The binder, a nanobody, covers a surface of the bacterial phosphocarrier protein HPr formed by two helices and their neighbouring loops. This surface combines exposed methionine, leucine and valine side chains with a histidine and several arginines.

Target sequence: MLSQEITIVNRLGLHARAAAQLVRMANEYPCDINLDKDGQISNAKSVMEVLMLGATSGTSLKISANGEKEDEALKAIIELFEARFNELE

Starting nanobody: QVQLQESGGGLVQAGGSLRLSCTTSGFTSGMELLSWFRQAPGEEREFVGAIVTIYDEPYYADSVKGRFTISRDNAKNTFYLQMNSLKTEDTAVYYCAALVLNPRTGKQTFYWGQGTQVTVSS

The two are predicted to dock like this:
């Protein structure tokens, strides 16, 4: 299992468009992928669980990947966050 | 604010099919997610499925995957829940909902329909 902390940098946070991109990316990998917001654990492969985090810009999350291709999964997800979910701001 | 109205509920035998409709009206700007939830008596409201509007991409709860399908007809401001292979445990009041994003604040708010009863008899 690998984990890394990240801060949300896109202005709108994990709103539906961003959540869909995250879920789509997470579903490309066979490993378990979870988001931890202050002890609230969400499955990154579930759009409703991601949305229910209510994670806004500036929120810190701990992302974990456990299983096959966990290295690739974590790297890809971190890059998506750092790219602001491909949003201009 | 957006207004939602479900229709198409009713009584159906196990193994049967039913299609629910949800018509949206009023202020519809910012609807990022169109969704279906259900609630059986004495239980909490349960997510059934949703469609992310910008990608027209559906998502389903595990309990309904392969049996339920969400679709949209934008010309009619309507989205649908096609329910196949119905089971008695699918009996519930079904609600449609829209998750609306305020683009200035990033706040997302659910707006709900009144609900339509689906009863699956054995």
């Amino acid at each position: 299992m690998l984990s890394q902390e990240i801060t949300i940098v896109n202005r709108l946070g994990l709103h539906a468009r961003a959540a869909a991109q995250l879920v789509r990316m997470a579903n490309e990998y066979p490993c378990d992928i979870n988001l931890d917001k202050d002890g609230q654990i969400s499955n990154a492969k579930s759009v409703m669980e991601v949305l229910m985090l209510g994670a806004t810009s500036g929120t810190s999350l701990k992302i974990s990947a456990n299983g096959e291709k966990e290295d690739e999964a974590l790297k890809a997800i971190i890059e998506l966050f750092e790219a602001r979910f491909n949003e201009l701001e | 604010q957006v207004q939602l109205q479900e229709s198409g509920g009713g009584l159906v035998q196990a193994g049967g099919s039913l299609r629910l409709s949800c018509t949206t009206s009023g202020f519809t700007s910012g609807m990022e997610l169109l969704s279906w939830f259900r609630q059986a008596p004495g239980e909490e409201r349960e997510f059934v499925g949703a469609i992310v509007t910008i990608y027209d991409e559906p998502y389903y709860a595990d309990s309904v995957k392969g049996r339920f399908t969400i679709s949209r007809d934008n010309a009619k401001n309507t989205f649908y829940l096609q329910m196949n292979s119905l089971k008695t445990e699918d009996t519930a009041v079904y609600y449609c909902a829209a998750l609306v994003l305020n683009p200035r604040t990033g706040k997302q708010t659910f707006y709900w329909g009144q609900g339509t009863q689906v009863t699956v008899s054995s």

All structures and binding outcomes described here are computed predictions, not measurements. Numbering is sequential along each chain and follows no antibody scheme. Substitutions are always in the binder, and each candidate is made from and compared with the running best, initially the starting nanobody.

## Candidate 1

With Y55F and P103L, predicted affinity decreases. Without its hydroxyl, the CDR2 ring at position 55 keeps target Arg17 and Ala20 but loses Gln21 and Arg24. In CDR3, Leu103 preserves the backbone hydrogen bond to target Arg11. The smaller CDR2 footprint may explain the decline, and the pair is not retained.

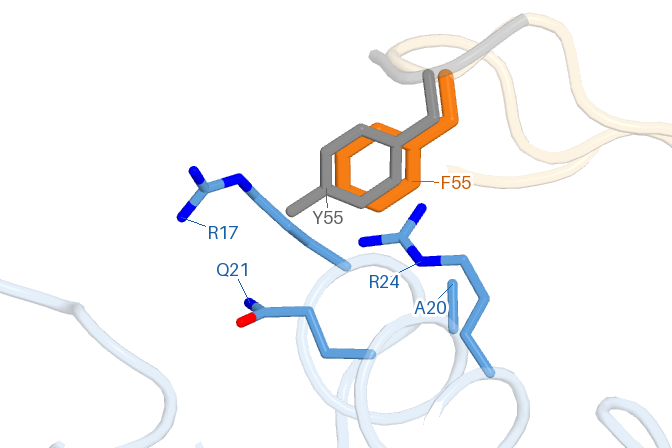
Y55F is shown with the old side chain in gray, the new one in orange, and target Arg17, Ala20, Gln21 and Arg24 in blue. Here and below, any dashes link polar atoms that lie close in one sampled model; the text goes by what most predictions agree on, which may be fewer bonds.

## Candidate 2

E57L and Q108F leave predicted affinity about the same. Binder Gln108 contacts target His15 and hydrogen-bonds to the Ala16 backbone, whereas Phe108, in a shifted pose, lies against target Leu14, His15, Gly54, Ala55 and Thr56. In CDR2, Leu57 gives up a salt bridge to target Arg24. Gain and loss may cancel, and the running best stands.

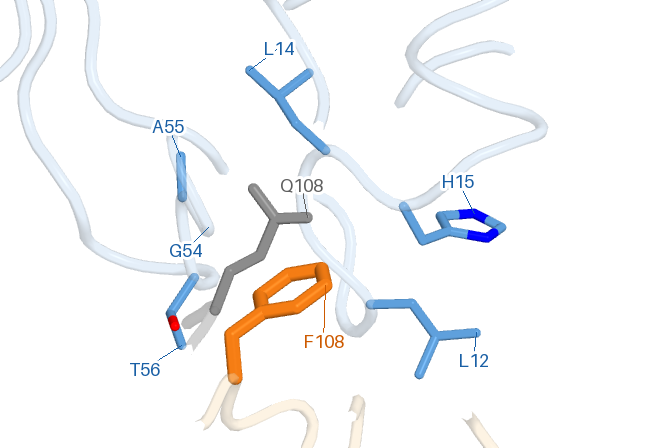
Q108F appears near target Leu14, His15 and Gly54 to Thr56, with the old binder overlaid on the new pose.

## Candidate 3

Combining Y55F, P103L and Q108F is computed to be favorable, and all three enter the running best. Only Q108F separates this design from candidate 1, so it accounts for the gain in this background, probably by spanning the target's His15 and Gly54 loops with a broad ring. As the pose shifts, binder Leu33 and Phe47 reach target Met52, and binder Val52 reaches target Val47. Binder Glu32 loses its hydrogen bond to target His15.

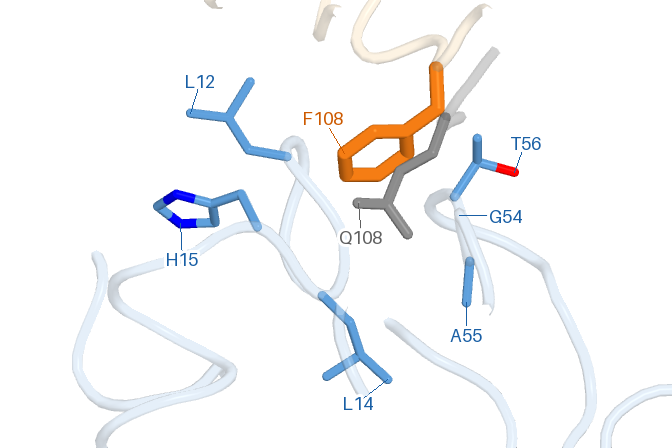
Q108F is drawn beside target Leu14, His15 and Gly54 to Thr56, with the old binder superimposed on the new pose.

## Candidate 4

The candidate carrying I54D, F55T and F110L is predicted to bind much more weakly. Binder Asp54 keeps target Ala16 but loses Arg17, despite their opposite charges. The smaller Thr55 and Leu110 no longer reach target Ala20 and Met52, respectively. Lost nonpolar contact is a likely cause.

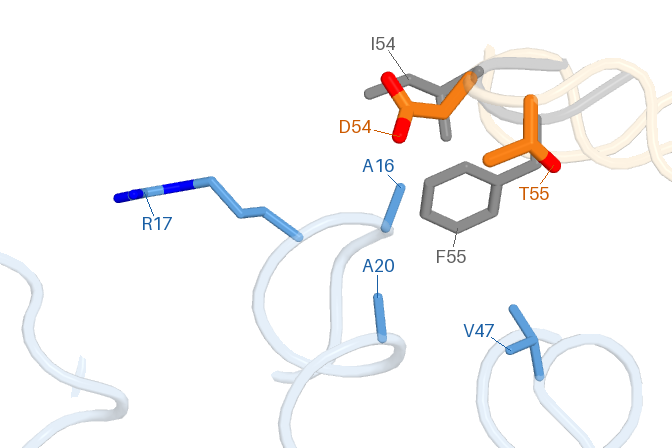
I54D and F55T are shown with target Ala16, Arg17, Ala20 and Val47.

## Candidate 5

Predicted affinity decreases sharply with E32D, V52E and G106D. The complex cannot be placed reliably, so the new contacts are unknown. In the running best, binder Val52 rests against target Val47 and Leu51, where a carboxylate would plausibly be costly to bury. Either aspartate may also contribute.

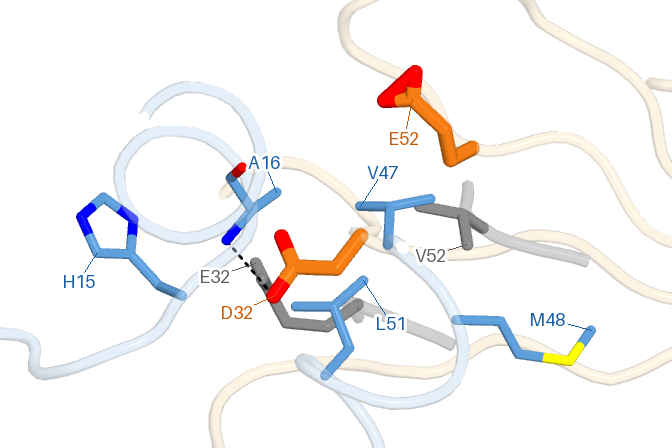
E32D and V52E appear with target His15, Ala16, Val47, Met48 and Leu51.

## Candidate 6

V52E, Y59F and L99I are computed to be strongly unfavorable. The original side chains meet the hydrophobic patch of target Val47, Met48 and Leu51, and again no dependable binding arrangement emerges. Sharing V52E with candidate 5 makes that charge the main suspect, although neither candidate isolates it.

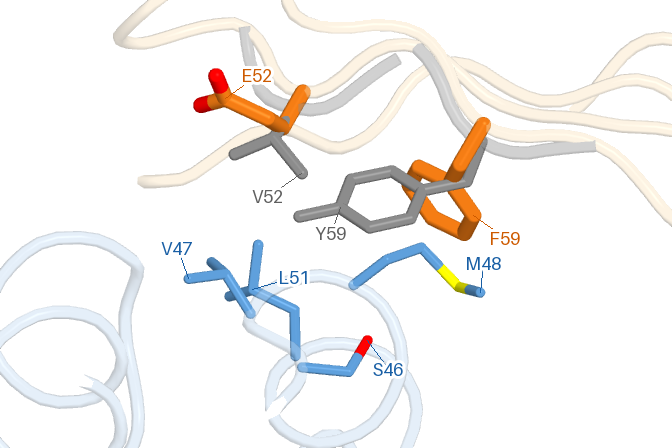
Y59F and V52E are overlaid on the earlier pose, beside target Ser46, Val47, Met48 and Leu51.

## Candidate 7

E32D, G106Q and F110W produce a large decrease in predicted affinity. In CDR1, the shorter Asp32 keeps its hydrogen bond to the target Ala16 backbone but loses target Leu51. Binder Gln106 only grazes the surface. Binder Trp110 still meets target Met52, but binder Leu33 and Phe47 no longer do, suggesting a poorer fit around that methionine.

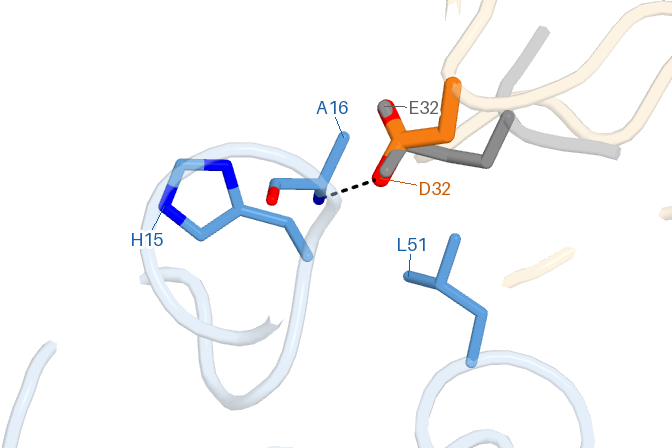
E32D is shown with target His15, Ala16 and Leu51.

## Candidate 8

With F55K and F108K, the nanobody is predicted to bind far more weakly. Its residue 55 loses target Ala20. Its Lys108 hydrogen-bonds to the backbone of target Leu14 and Ala55 but no longer covers His15. These polar bonds apparently cannot make up for the two missing aromatic rings.

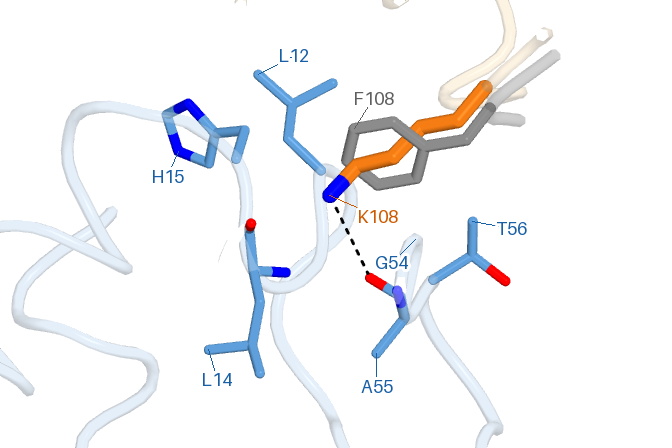
F108K is drawn among target Leu14, His15, Gly54, Ala55 and Thr56.

## Candidate 9

Y59F, L103W and R104E together are computed to be unfavorable. Binder Phe59 adds target Val47 to its Met48 contact, binder Trp103 gains target Leu12, and the backbone hydrogen bonds from positions 103 and 104 to target Arg11 persist. The contacts do not explain the decline.

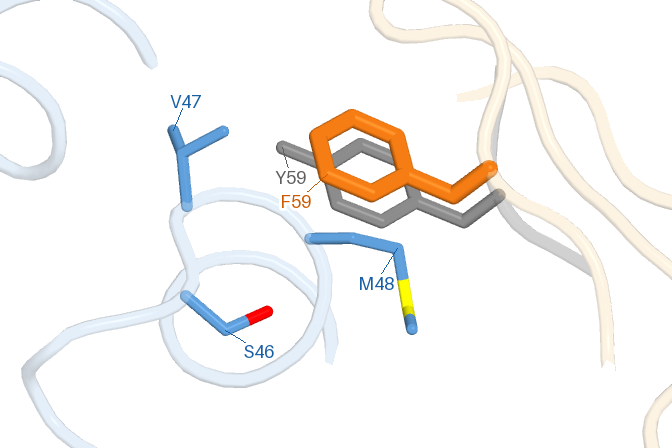
Y59F appears beside target Ser46, Val47 and Met48.

## Candidate 10

After L101R and G106D, predicted affinity decreases steeply. Binder Leu101 lies against target Leu12 and His15, and arginine trades this packing for a hydrogen bond to the Leu12 backbone. Binder Asp106 only skims target Thr56. The pose also moves, giving up contacts with target Val47 and Met52, so the cost may extend beyond CDR3.

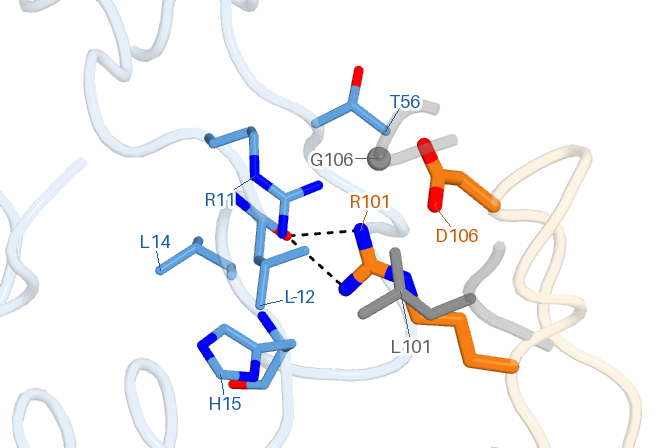
L101R and G106D are shown with target Arg11, Leu12, His15 and Thr56.

## Candidate 11

With T53V and G106P, the design is predicted to bind more tightly and becomes the running best. Where binder Gly106 scarcely reaches the surface, proline rests against target Arg11 and Leu12 and may also stiffen CDR3. Binder position 53 makes no lasting target contact before or after. Proline is thus the likelier contributor, though an indirect effect of valine is possible.

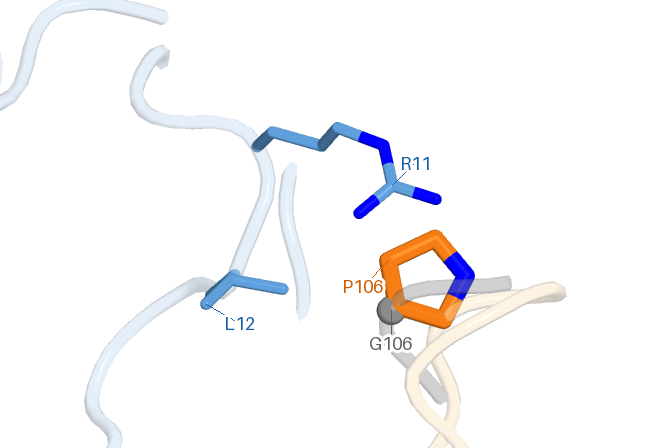
G106P is drawn next to target Arg11 and Leu12.

## Candidate 12

I54V, Y59R and L103P greatly decrease predicted affinity. The shorter binder Val54 keeps target Ala16 but loses Arg17, while binder Pro103 retains the backbone bond to target Arg11. Binder Arg59 still contacts target Met48, but its charge may suit this nonpolar site poorly.

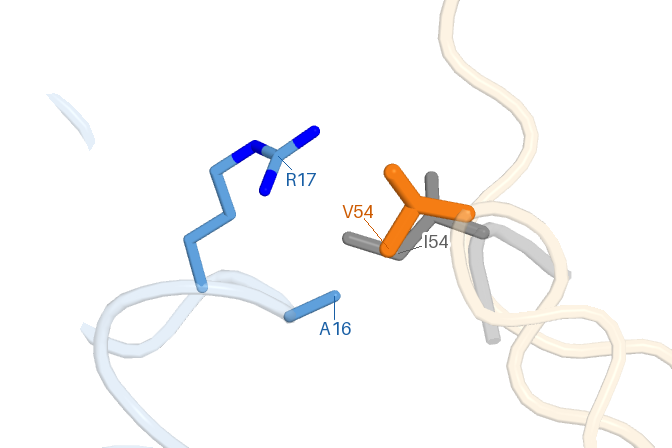
I54V is shown with target Ala16 and Arg17.

## Candidate 13

The combination of F55W, Y59W and P106Q is computed to be highly unfavorable. Binder Trp55 keeps target Ala20 but loses Ala16, and position 59 moves from target Met48 to Val47. Glutamine lacks the proline's close fit against target Arg11 and Leu12. Binder Leu33 and Phe47 also lose target Met52, and binder Arg104 loses its bond to target Arg11, so the larger residues may unsettle both regions.

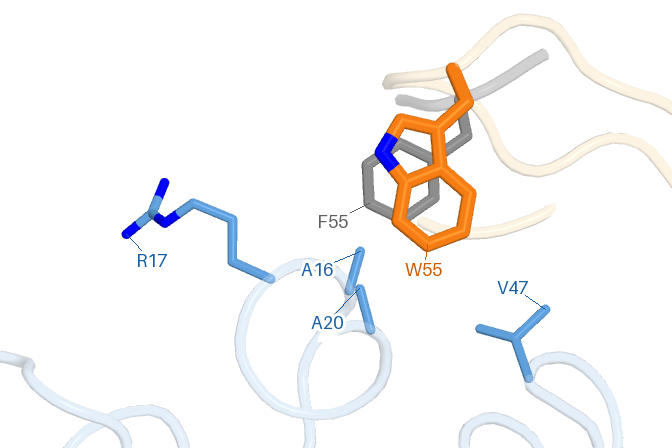
F55W appears with target Ala16, Arg17, Ala20 and Val47.

## Candidate 14

Predicted affinity is essentially unchanged by E32Q and I54A, which are not carried forward. Like glutamate, binder Gln32 contacts target His15 and hydrogen-bonds to the Ala16 backbone, so the charge seems dispensable. Binder Ala54 loses target Arg17 and only brushes Ala16. This tolerance suggests that reduced contact at position 54 does not alone explain candidates 4 and 12.

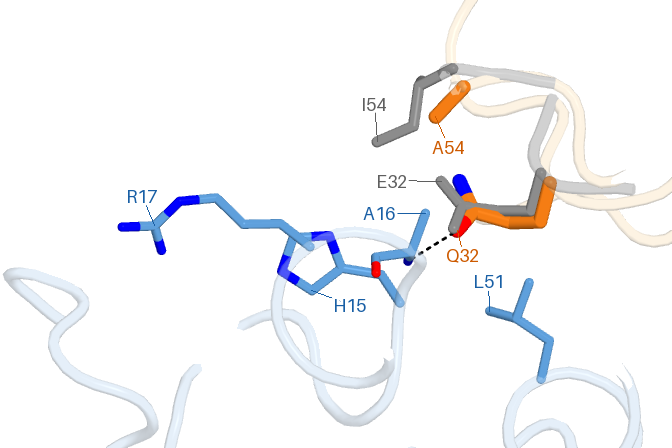
E32Q and I54A are drawn with target His15, Ala16, Arg17 and Leu51.

## Candidate 15

G30V, E32Q and E57L are computed to be roughly neutral, and the running best stands. Binder Gln32 keeps the glutamate's contacts and adds target Leu51. Binder positions 30 and 57 hold no stable target contact in either design. Unlike in candidate 2, E57L has no salt bridge to remove.

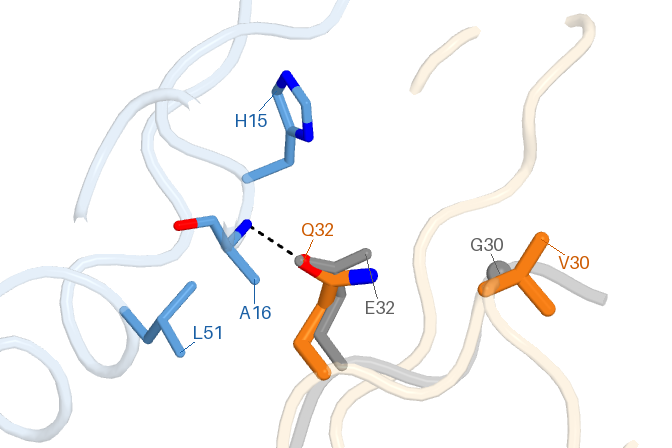
E32Q and G30V are shown with target His15, Ala16 and Leu51.

## Candidate 16

The design with I54E and P106G is predicted to bind much more weakly. Binder Glu54 exchanges packing against target Ala16 and Arg17 for a salt bridge to Arg17, while glycine gives up the proline's hold on target Arg11 and Leu12. The result supports a role for proline, although an acid at position 54 may also be harmful, as is possible in candidate 4.

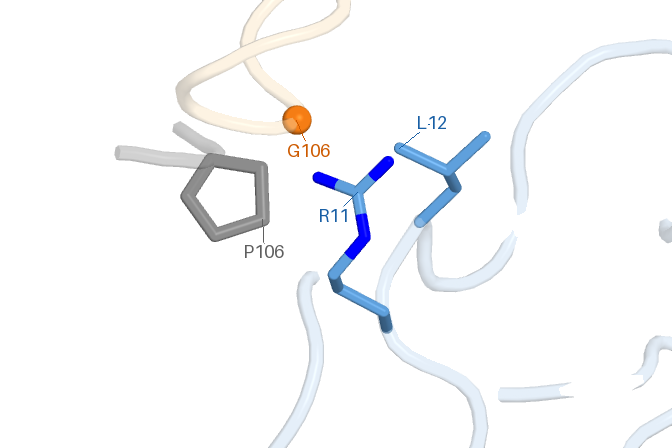
P106G appears beside target Arg11 and Leu12.

## Candidate 17

S29G, G30V and E32Q make no appreciable difference to predicted affinity and are not retained. CDR1 positions 29 and 30 do not engage the target before or after, which probably explains their tolerance. Binder Gln32 again preserves the contacts with target His15 and Ala16.

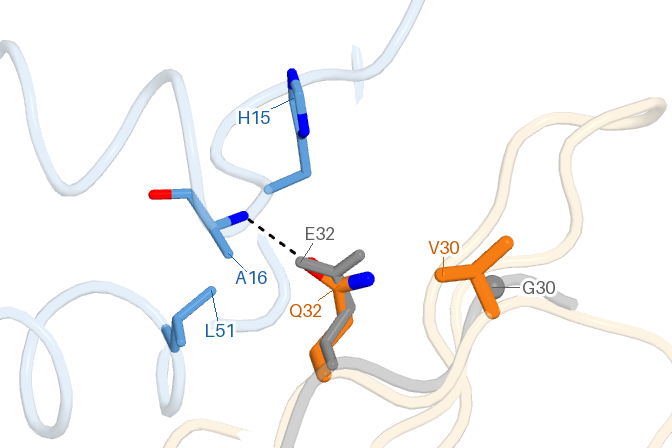
E32Q and G30V are drawn alongside target His15, Ala16 and Leu51.

## Candidate 18

With E32Q and D56G, the nanobody is predicted to bind about as tightly as the running best, which stays in place. Neither aspartate nor glycine at binder position 56 makes a persistent target contact, and glutamine maintains the hydrogen bond to the target Ala16 backbone.

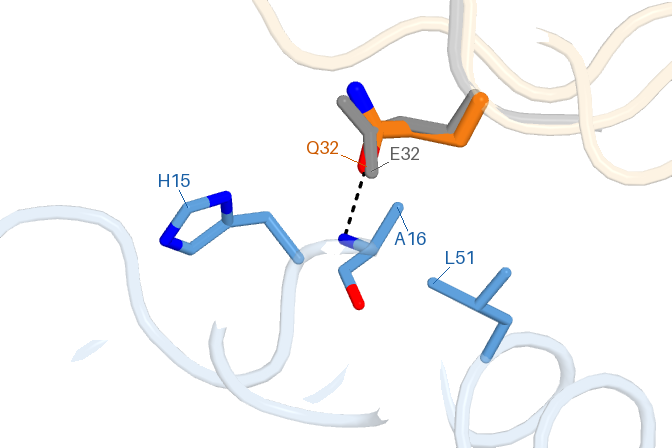
E32Q is shown with target His15, Ala16 and Leu51.

## Candidate 19

L99Y and F108S bring a marked decrease in predicted affinity. Binder Tyr99, like leucine, makes only glancing contact with target Leu51. Binder Ser108 loses the ring's contacts with target His15, Gly54, Ala55 and Thr56, and framework Phe37 and Phe47 separate from target Met52. As in candidate 8, removing the ring at position 108 is a likely cause.

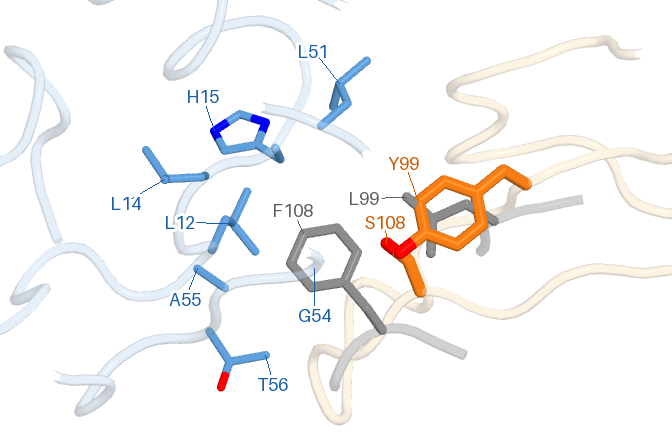
F108S and L99Y appear with target His15, Leu51, Gly54, Ala55 and Thr56.

## Final design

Candidate 11 is the best overall. It carries T53V, Y55F, P103L, G106P and Q108F, and is predicted to bind far more tightly than the starting nanobody, with a confidently modelled interface.

Final sequence: QVQLQESGGGLVQAGGSLRLSCTTSGFTSGMELLSWFRQAPGEEREFVGAIVVIFDEPYYADSVKGRFTISRDNAKNTFYLQMNSLKTEDTAVYYCAALVLNLRTPKFTFYWGQGTQVTVSS

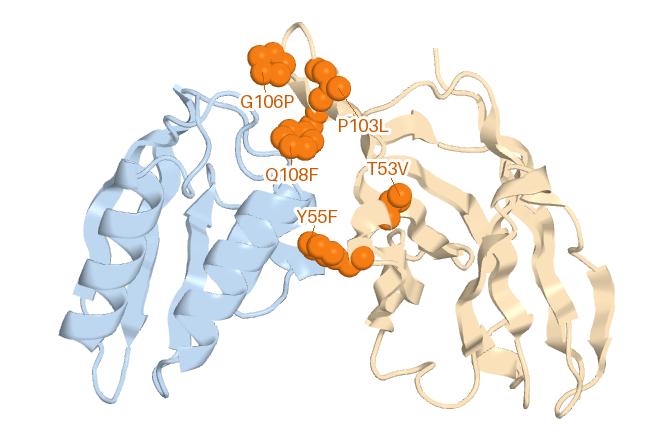
The final complex is shown with the target in pale blue, the binder in pale orange, and side chains that differ from the start as orange spheres.

## What the predictions favor

Against the HPr loops, the predictions favor close nonpolar packing from CDR3. The best-supported choice is Phe108, across target His15 and Gly54 to Thr56, followed by Pro106 against target Arg11 and Leu12. Binder Leu101 also covers target Leu12, while positions 103 and 104 hold target Arg11 through their backbones.

The helices are best matched by hydrophobic side chains. Binder Leu33, Phe37, Phe47, Val52, Tyr59 and Phe110 cover target Val47, Met48, Leu51 and Met52, and binder Phe55 covers target Ala16 and Ala20. Binder position 54 appears to accept isoleucine or alanine, and position 32 takes glutamate or glutamine to hydrogen-bond with the target Ala16 backbone.

The substitutions to avoid are inferred from combinations. They include charges at binder positions 52, 55, 59, 101 and 108, acids at 54, aspartate at 32, tryptophan at 55, 59 or 110, and removal of Pro106 or Phe108. Wherever a candidate trades nonpolar packing for a new hydrogen bond or salt bridge, the predictions favor keeping the packing.